# Editing a minibinder against dephospho-CoA kinase

The target is a bacterial dephospho-CoA kinase, possibly just one domain of it.

Target sequence: MVKWENYREKLEYLKKCFEEKECLSADVEVRLLLPGDEGFQLDRNVPYLLVRYYLDGDNYRERKIELFEYYLDKDIKELMSFLTALVKEFIAEVEQTEYGGG

Starting binder sequence: NEYSELRRAVEAKIGRPLTDGITTEEKNQRGDTAVYTIRHLRPRADGRPRVIVGRARFENGRMVDLTASESLVADDAEARRLLLR

Here is the predicted structure of the unmutated complex.
């Protein structure tokens, strides 16, 4: 069984990419969290991408995308494109929900 | 915490742990109420991938309105759509 530590270099690269603004909007926070990082919230040792869309007041939507070896084995460019698509689709869903009154 | 409670409840209802593959967890916080959704894509080993969707509302820390279902998916594009819904 392959452990997440075998993908550390790839994961650290992805983390830096998401820390940059290239895939973010002003209302969206994206963070890649590794087991052991400050703020890691899962009860198992699985890296995840946290996406949070801030609404008004204390309201927000958030999504955690857990990354297992199935996806970590993908080519780095393919994986980044896949994760970016997931982030963009989440953003679109939130915006549709907030503007689609009925 | 609420994600862990939802995960355990979904695992009990489906009869399997949500390991291997990719899991997405969503929280929609509105005042004192939060709706949590968990979606899990089980990787294809010798069969078709499966998507599990679990959802519950939490009111004052109590889980209500739990649902969980499992379905087969045809390809990665369908899996992506289900993980995002």
């Amino acid at each position: 069984m392959v452990k997440w530590e075998n993908y550390r270099e790839k994961l650290e690269y992805l983390k830096k990419c998401f820390e940059e603004k290239e895939c973010l909007s002003a209302d969206v926070e994206v963070r890649l969290l590794l087991p052991g990082d400050e703020g890691f919230q899962l009860d198992r040792n699985v890296p995840y991408l946290l996406v949070r869309y801030y609404l008004d007041g204390d309201n927000y939507r958030e999504r955690k995308i857990e990354l297992f070896e199935y996806y970590l084995d993908k080519d780095i460019k393919e994986l980044m494109s896949f994760l970016t698509a997931l982030v963009k689709e989440f953003i679109a869903e939130v915006e549709q929900t907030e503007y689609g009154g009925g | 915490n609420e994600y862990s409670e939802l995960r355990r409840a979904v695992e009990a209802k489906i009869g399997r742990p949500l390991t291997d593959g990719i899991t997405t967890e969503e929280k929609n916080q509105r005042g004192d109420t939060a709706v949590y959704t968990i979606r899990h894509l089980r990787p294809r080993a010798d069969g078709r991938p499966r998507v599990i969707v679990g959802r519950a509302r939490f009111e004052n820390g109590r889980m209500v309105d739990l649902t969980a279902s499992e379905s087969l998916v045809a390809d990665d594009a369908e899996a992506r759509r289900l993980l995002l819904r």

Every structure and binding outcome here comes from prediction, and nothing has been measured.

## 1. What does R30Y do to the starting design?

R30Y makes no real difference in the prediction, so the starting design remains the reference, the best design so far. The edit trades a positive charge on the binder's first strand for an aromatic ring. Neither version is placed reliably on the target, so there are no contacts to interpret.

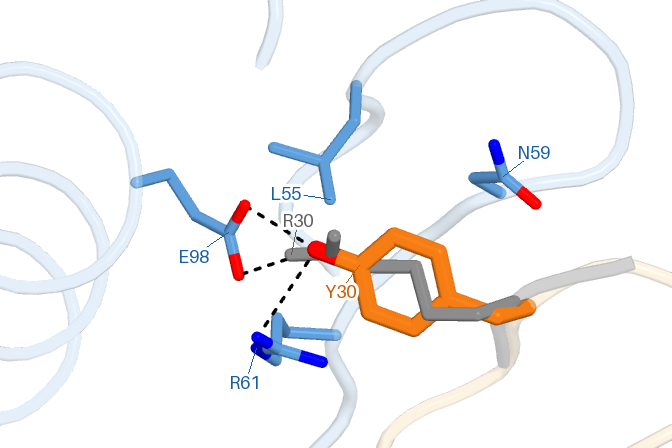
R30Y, with the old side chain in gray, the new one in orange, and target residues L55, N59, R61 and E98 in blue. Here and below, any dashes link polar atoms that lie close in one sampled model; only those that persist from model to model count as bonds in the text.

## 2. How does E25W fare on the same strand?

E25W comes out far ahead in the prediction and becomes the reference. The glutamate version has no dependable placement, whereas W25 rests against target L42 and K64 and hydrogen-bonds to target E66. Its backbone also pairs with that of K64, as neighbouring strands do in a sheet. The broad indole ring plausibly anchors the strand by covering the leucine and the lysine's nonpolar stem.

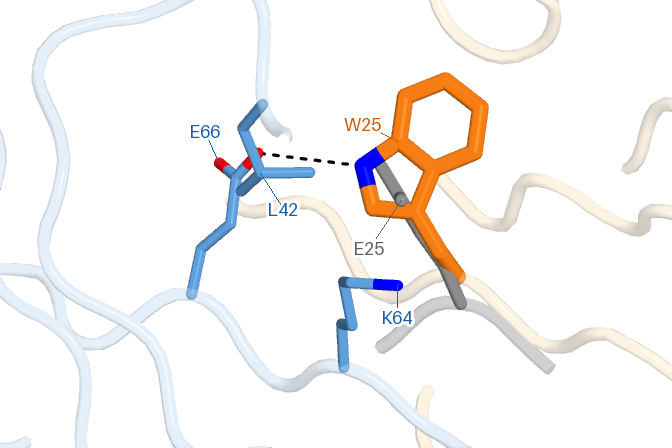
E25W beside target L42, K64 and E66.

## 3. What happens when N28Q lengthens an amide?

With N28Q, the design is much less likely to bind, by the model, and N28 stays. On the binder's first strand, both amides lie against target R61. The contacts do not explain why one extra methylene costs so much.

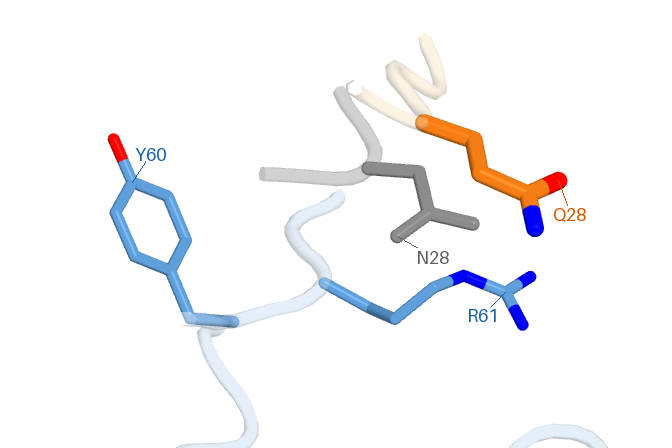
N28Q with target Y60 and R61.

## 4. What does R7I do in the first helix?

R7I is predicted to be very harmful and is dropped. Binder R7 forms a salt bridge with target D43, while the uncharged isoleucine touches target R44 instead. Elsewhere, binder I22 gains contacts with target I65 and F82, and binder P43 with target Y70, but W25 comes away from target L42. The new packing apparently cannot make up for the lost charge pair and the disturbed tryptophan.

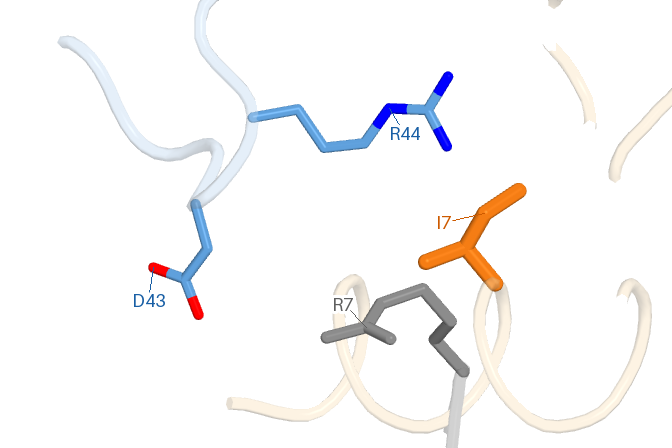
R7I near target D43 and R44.

## 5. Does the change of ring in W25Y matter?

W25Y comes out behind in the prediction, so the reference keeps tryptophan. Tyrosine preserves the backbone bond to target K64 and a hydrogen bond to target E66, but packs against K64 and E66 rather than L42 and K64. Binder Y3 also loses its hydrogen bond to K64, while binder R8 gains a salt bridge with target D43. The smaller ring may fill this site less well.

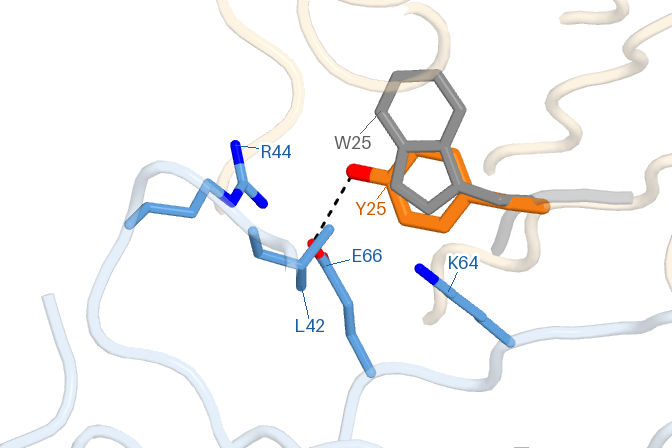
W25Y among target L42, R44, K64 and E66.

## 6. How does the strand respond to Q29L?

Q29L is predicted to be harmless, but brings no gain and is not kept. Leucine retains the backbone pairing and packing with target Y60 while giving up glutamine's additional hydrogen bond to it. That polar contact therefore seems dispensable.

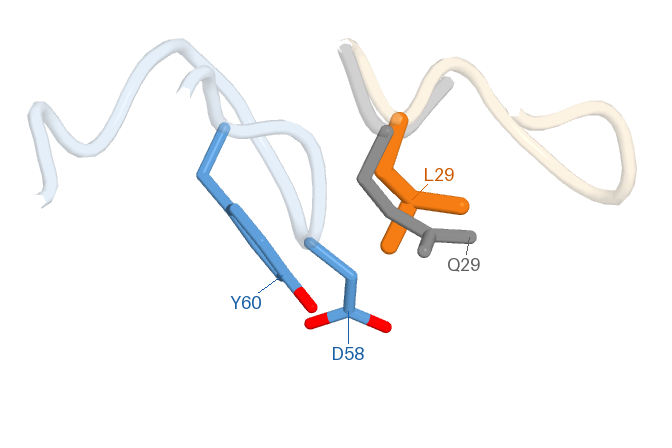
Q29L alongside target D58 and Y60.

## 7. What comes of trimming a side chain with T23A?

The modelled interface deteriorates with T23A, and threonine stays. Both residues touch target E66 and pair with its backbone, so these contacts offer no explanation. One possibility is that threonine's preference for extended conformations helps hold the binder's strand in shape.

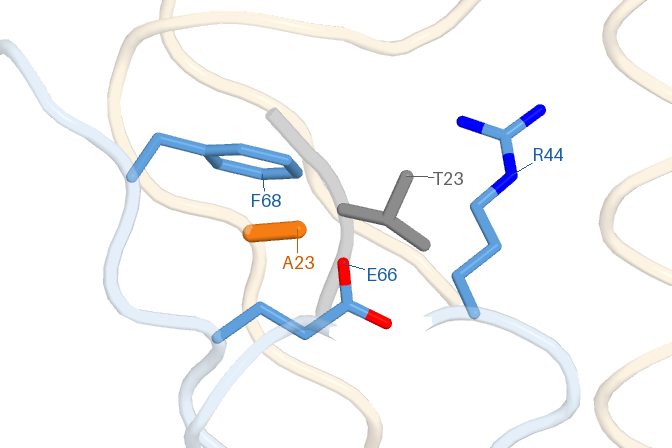
T23A with target R44, E66 and F68.

## 8. What if K27Y exchanges a charge for a ring?

K27Y falls far behind the reference in the prediction and is discarded. Like lysine, tyrosine hydrogen-bonds to target Y60, pairs with the backbone of target E62 and packs against both.

The differences lie elsewhere. Binder W25 loses target L42, and binder Q29 no longer packs against Y60, although binder R8 gains a salt bridge to target D43 and binder I22 reaches target I65 and F82. The bulky ring may shift how the whole strand sits.

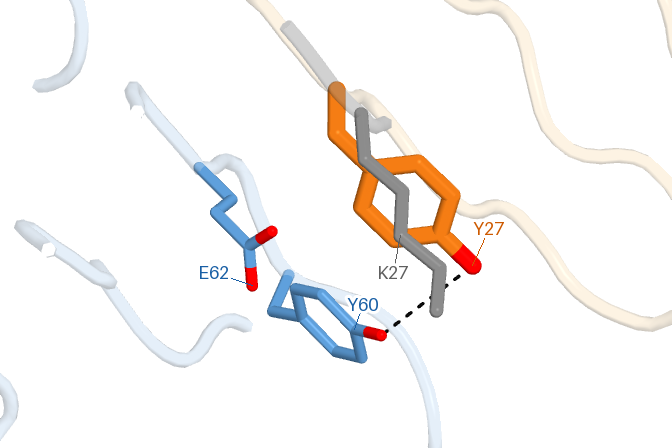
K27Y next to target Y60 and E62.

## 9. What does a larger aromatic do in Y3W?

Y3W leaves the prediction about level, and the reference is unchanged. From the first helix, Y3 touches target Q41 and K64 and hydrogen-bonds to target E62 and K64. Tryptophan lies against target L42 and K64 without those bonds, and binder K27 stops packing against E62. Nonpolar contact may be compensating for the lost polar ones.

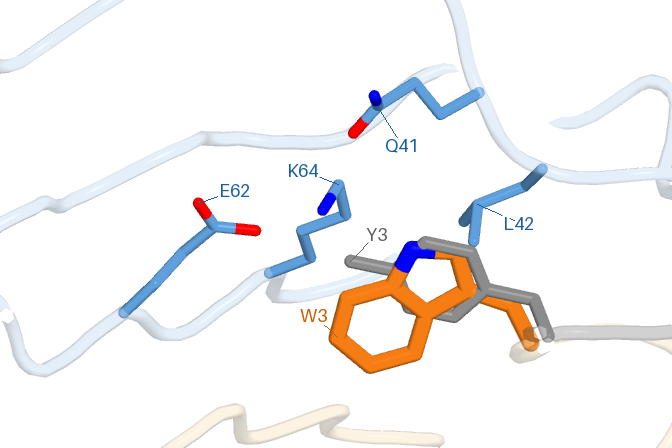
Y3W amid target Q41, L42, E62 and K64.

## 10. How does I22F play out early in the strand?

I22F is predicted to be helpful and joins E25W in the reference. Isoleucine touches only target F68, whereas phenylalanine reaches both F68 and Y70. An aromatic ring is a natural partner for these two, though the extra contact is not necessarily the cause of the gain.

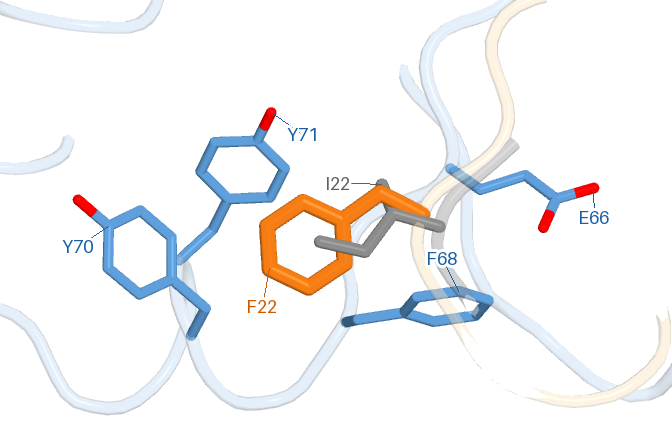
I22F with target E66, F68, Y70 and Y71.

## 11. What is the effect of Q29I?

The modelled interface deteriorates sharply with Q29I, so glutamine stays. Backbone pairing and packing with target Y60 survive. Binder K27, however, gains a salt bridge with target E62 while coming close to the positive charges of target R52 and K64. Since leucine is tolerated at position 29, hydrophobicity is an unlikely culprit. Isoleucine's branch next to the backbone may instead disturb the local fit.

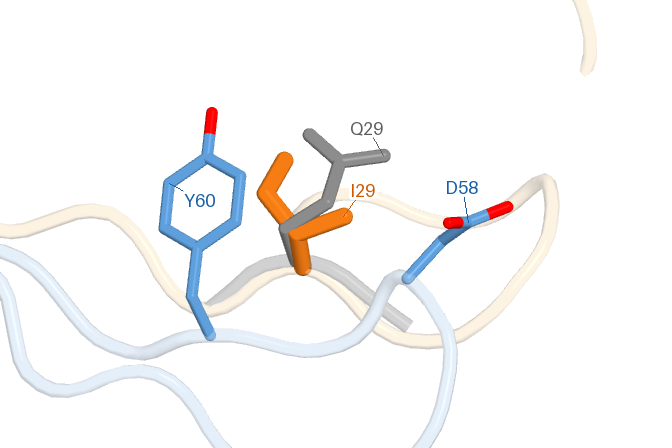
Q29I beside target D58 and Y60.

## 12. What does R85M change at the binder's tail?

By the model, R85M leaves the design about as likely to bind, and it is not adopted. Arginine's salt bridge with target E93 disappears, and methionine only grazes target R63 and E93. Binder Y3 gains contact with target L42, while binder R80 loses its packing against target Y70. The terminal charge pair seems to contribute little.

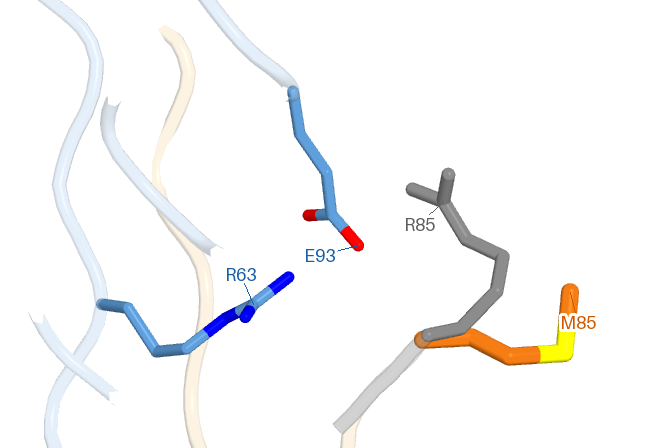
R85M near target R63 and E93.

## 13. What happens when F22A removes a ring?

F22A is predicted to be harmless, though the reference keeps F22. Alanine still touches target F68 but no longer reaches target Y70. This weakens the idea that the Y70 contact drives the gain in step 10. The contacts do not explain why phenylalanine beats isoleucine yet roughly ties with alanine.

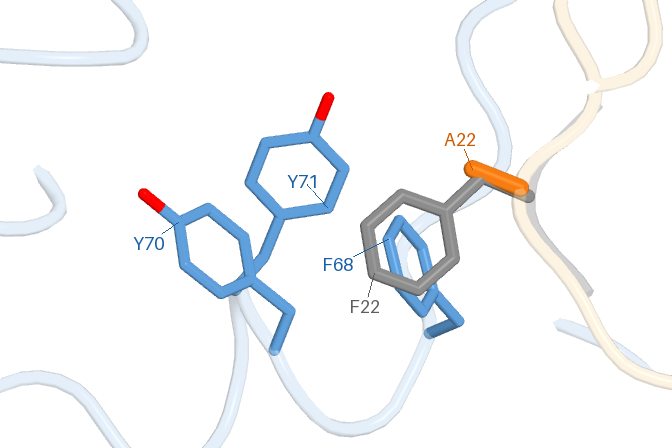
F22A with target F68, Y70 and Y71.

## 14. How does W25Y fare with F22 in place?

W25Y again comes out behind in the prediction and is set aside. This time tyrosine packs against target L42, K64 and E66 and keeps the backbone pairing, but lacks the hydrogen bond to E66. Binder Y3 again loses its bond to K64, binder R8 again pairs with target D43, and binder R7 moves against the like-charged target R44.

Tyrosine trails with or without the L42 contact, which suggests that the indole's overall size and shape matter more than any single interaction.

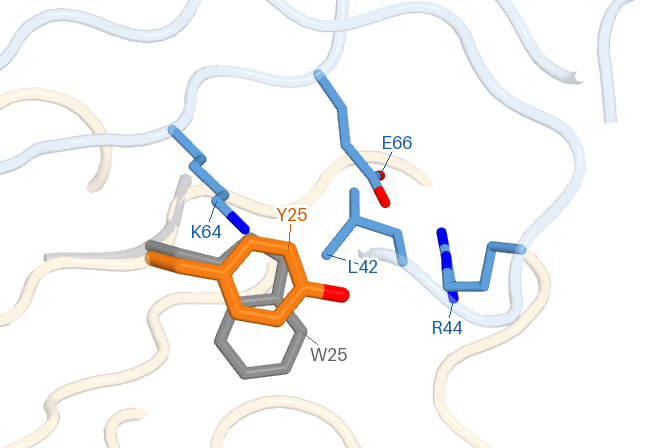
W25Y with target L42, R44, K64 and E66.

## 15. What follows from shortening a side chain with E26S?

E26S makes binding less likely, by the model, so glutamate remains. On the binder's strand, E26 lies against target R63 and forms a salt bridge with it, whereas serine only brushes target E62 and R63. The charge pair appears to be worth having, even though it puts E26 near the negative target E93.

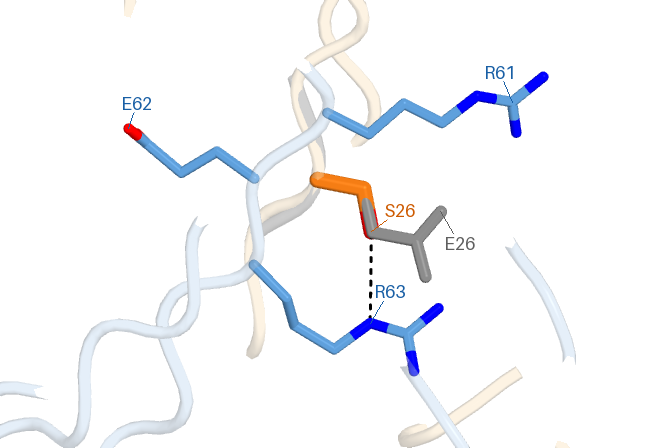
E26S alongside target R61, E62 and R63.

## 16. What does L84W do in the second helix?

The prediction hardly moves with L84W, and leucine stays. Tryptophan keeps the backbone hydrogen bond to target R63 and the contact with target L86, but loses target I65. Binder R80 also stops packing against target Y70. Extra bulk seems to buy nothing on this nonpolar patch.

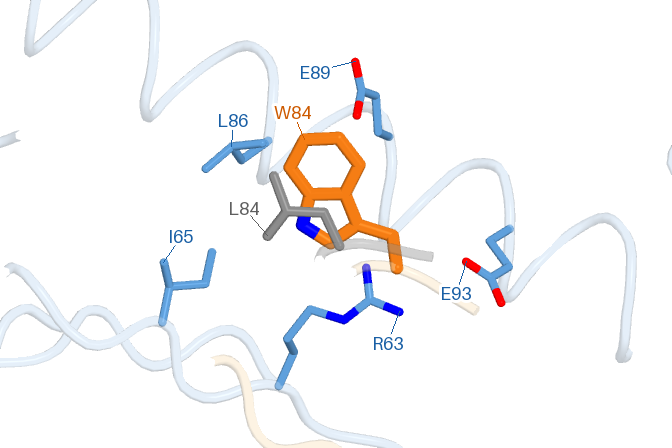
L84W among target R63, I65, L86, E89 and E93.

## 17. Does swapping a hydroxyl for a methyl in T24V matter?

T24V comes out even in the prediction and is not carried forward. Valine keeps threonine's contact with target I65 and adds one with target R63. The two side chains are similar in shape and both suit strands, so the hydroxyl is probably unnecessary.

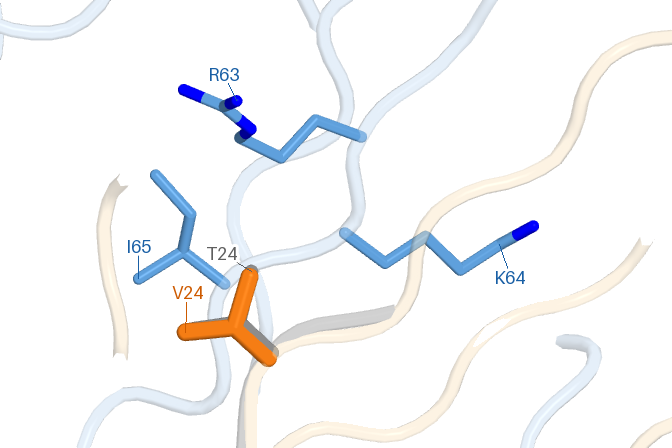
T24V beside target R63, K64 and I65.

## 18. How does the design respond to L84A?

L84A is predicted to be harmless, and the reference stands. Alanine loses the packing against target I65 and L86 but keeps the backbone bond to target R63. Meanwhile, binder Y3 picks up target L42, and binder R7 meets the like-charged target R44. With both alanine and tryptophan tolerated, side-chain size seems to matter little here.

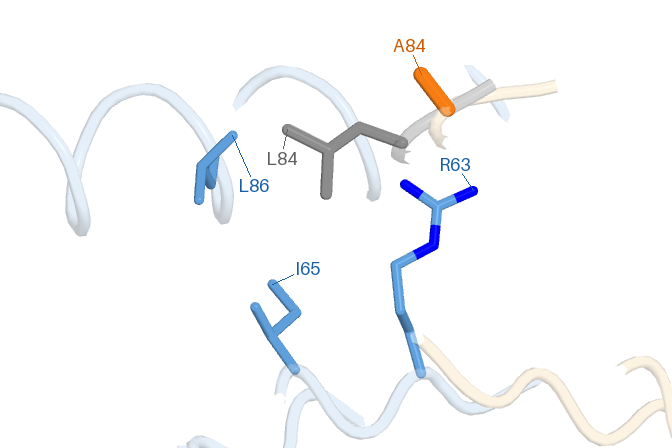
L84A with target R63, I65 and L86.

## What does this target want from a binder?

The best design is E25W+I22F, which comes out far ahead of the start in the prediction and has a confidently modelled interface.

Final binder sequence: NEYSELRRAVEAKIGRPLTDGFTTWEKNQRGDTAVYTIRHLRPRADGRPRVIVGRARFENGRMVDLTASESLVADDAEARRLLLR

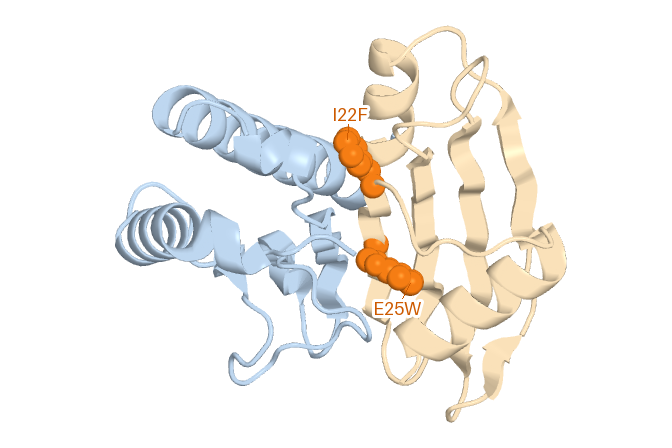
The final complex, with the target in pale blue, the binder in pale orange and the side chains changed by E25W+I22F as orange spheres.

The predictions favor a binder strand that pairs with the target's own, with backbone hydrogen bonds from binder positions 23, 25, 27 and 29 to target E66, K64, E62 and Y60. The decisive side chain is tryptophan at 25, lying over target L42 and K64. Opposite charges are favored at two further sites: binder R7 against target D43, and binder E26 against target R63.

Along the binder's strand, the model also prefers threonine at 23, which hydrogen-bonds to target R44 in the final design, lysine at 27, asparagine at 28, and glutamine or leucine at 29. Phenylalanine beats isoleucine at 22, though alanine does about as well as the ring. Binder positions 3, 24, 84 and 85 tolerate the replacements tried.

The predictions argue against shrinking W25 to tyrosine, removing the charge of R7 or E26, and trimming T23 to alanine. They also strongly disfavor K27Y, N28Q and Q29I, even though each keeps its own contacts with the target.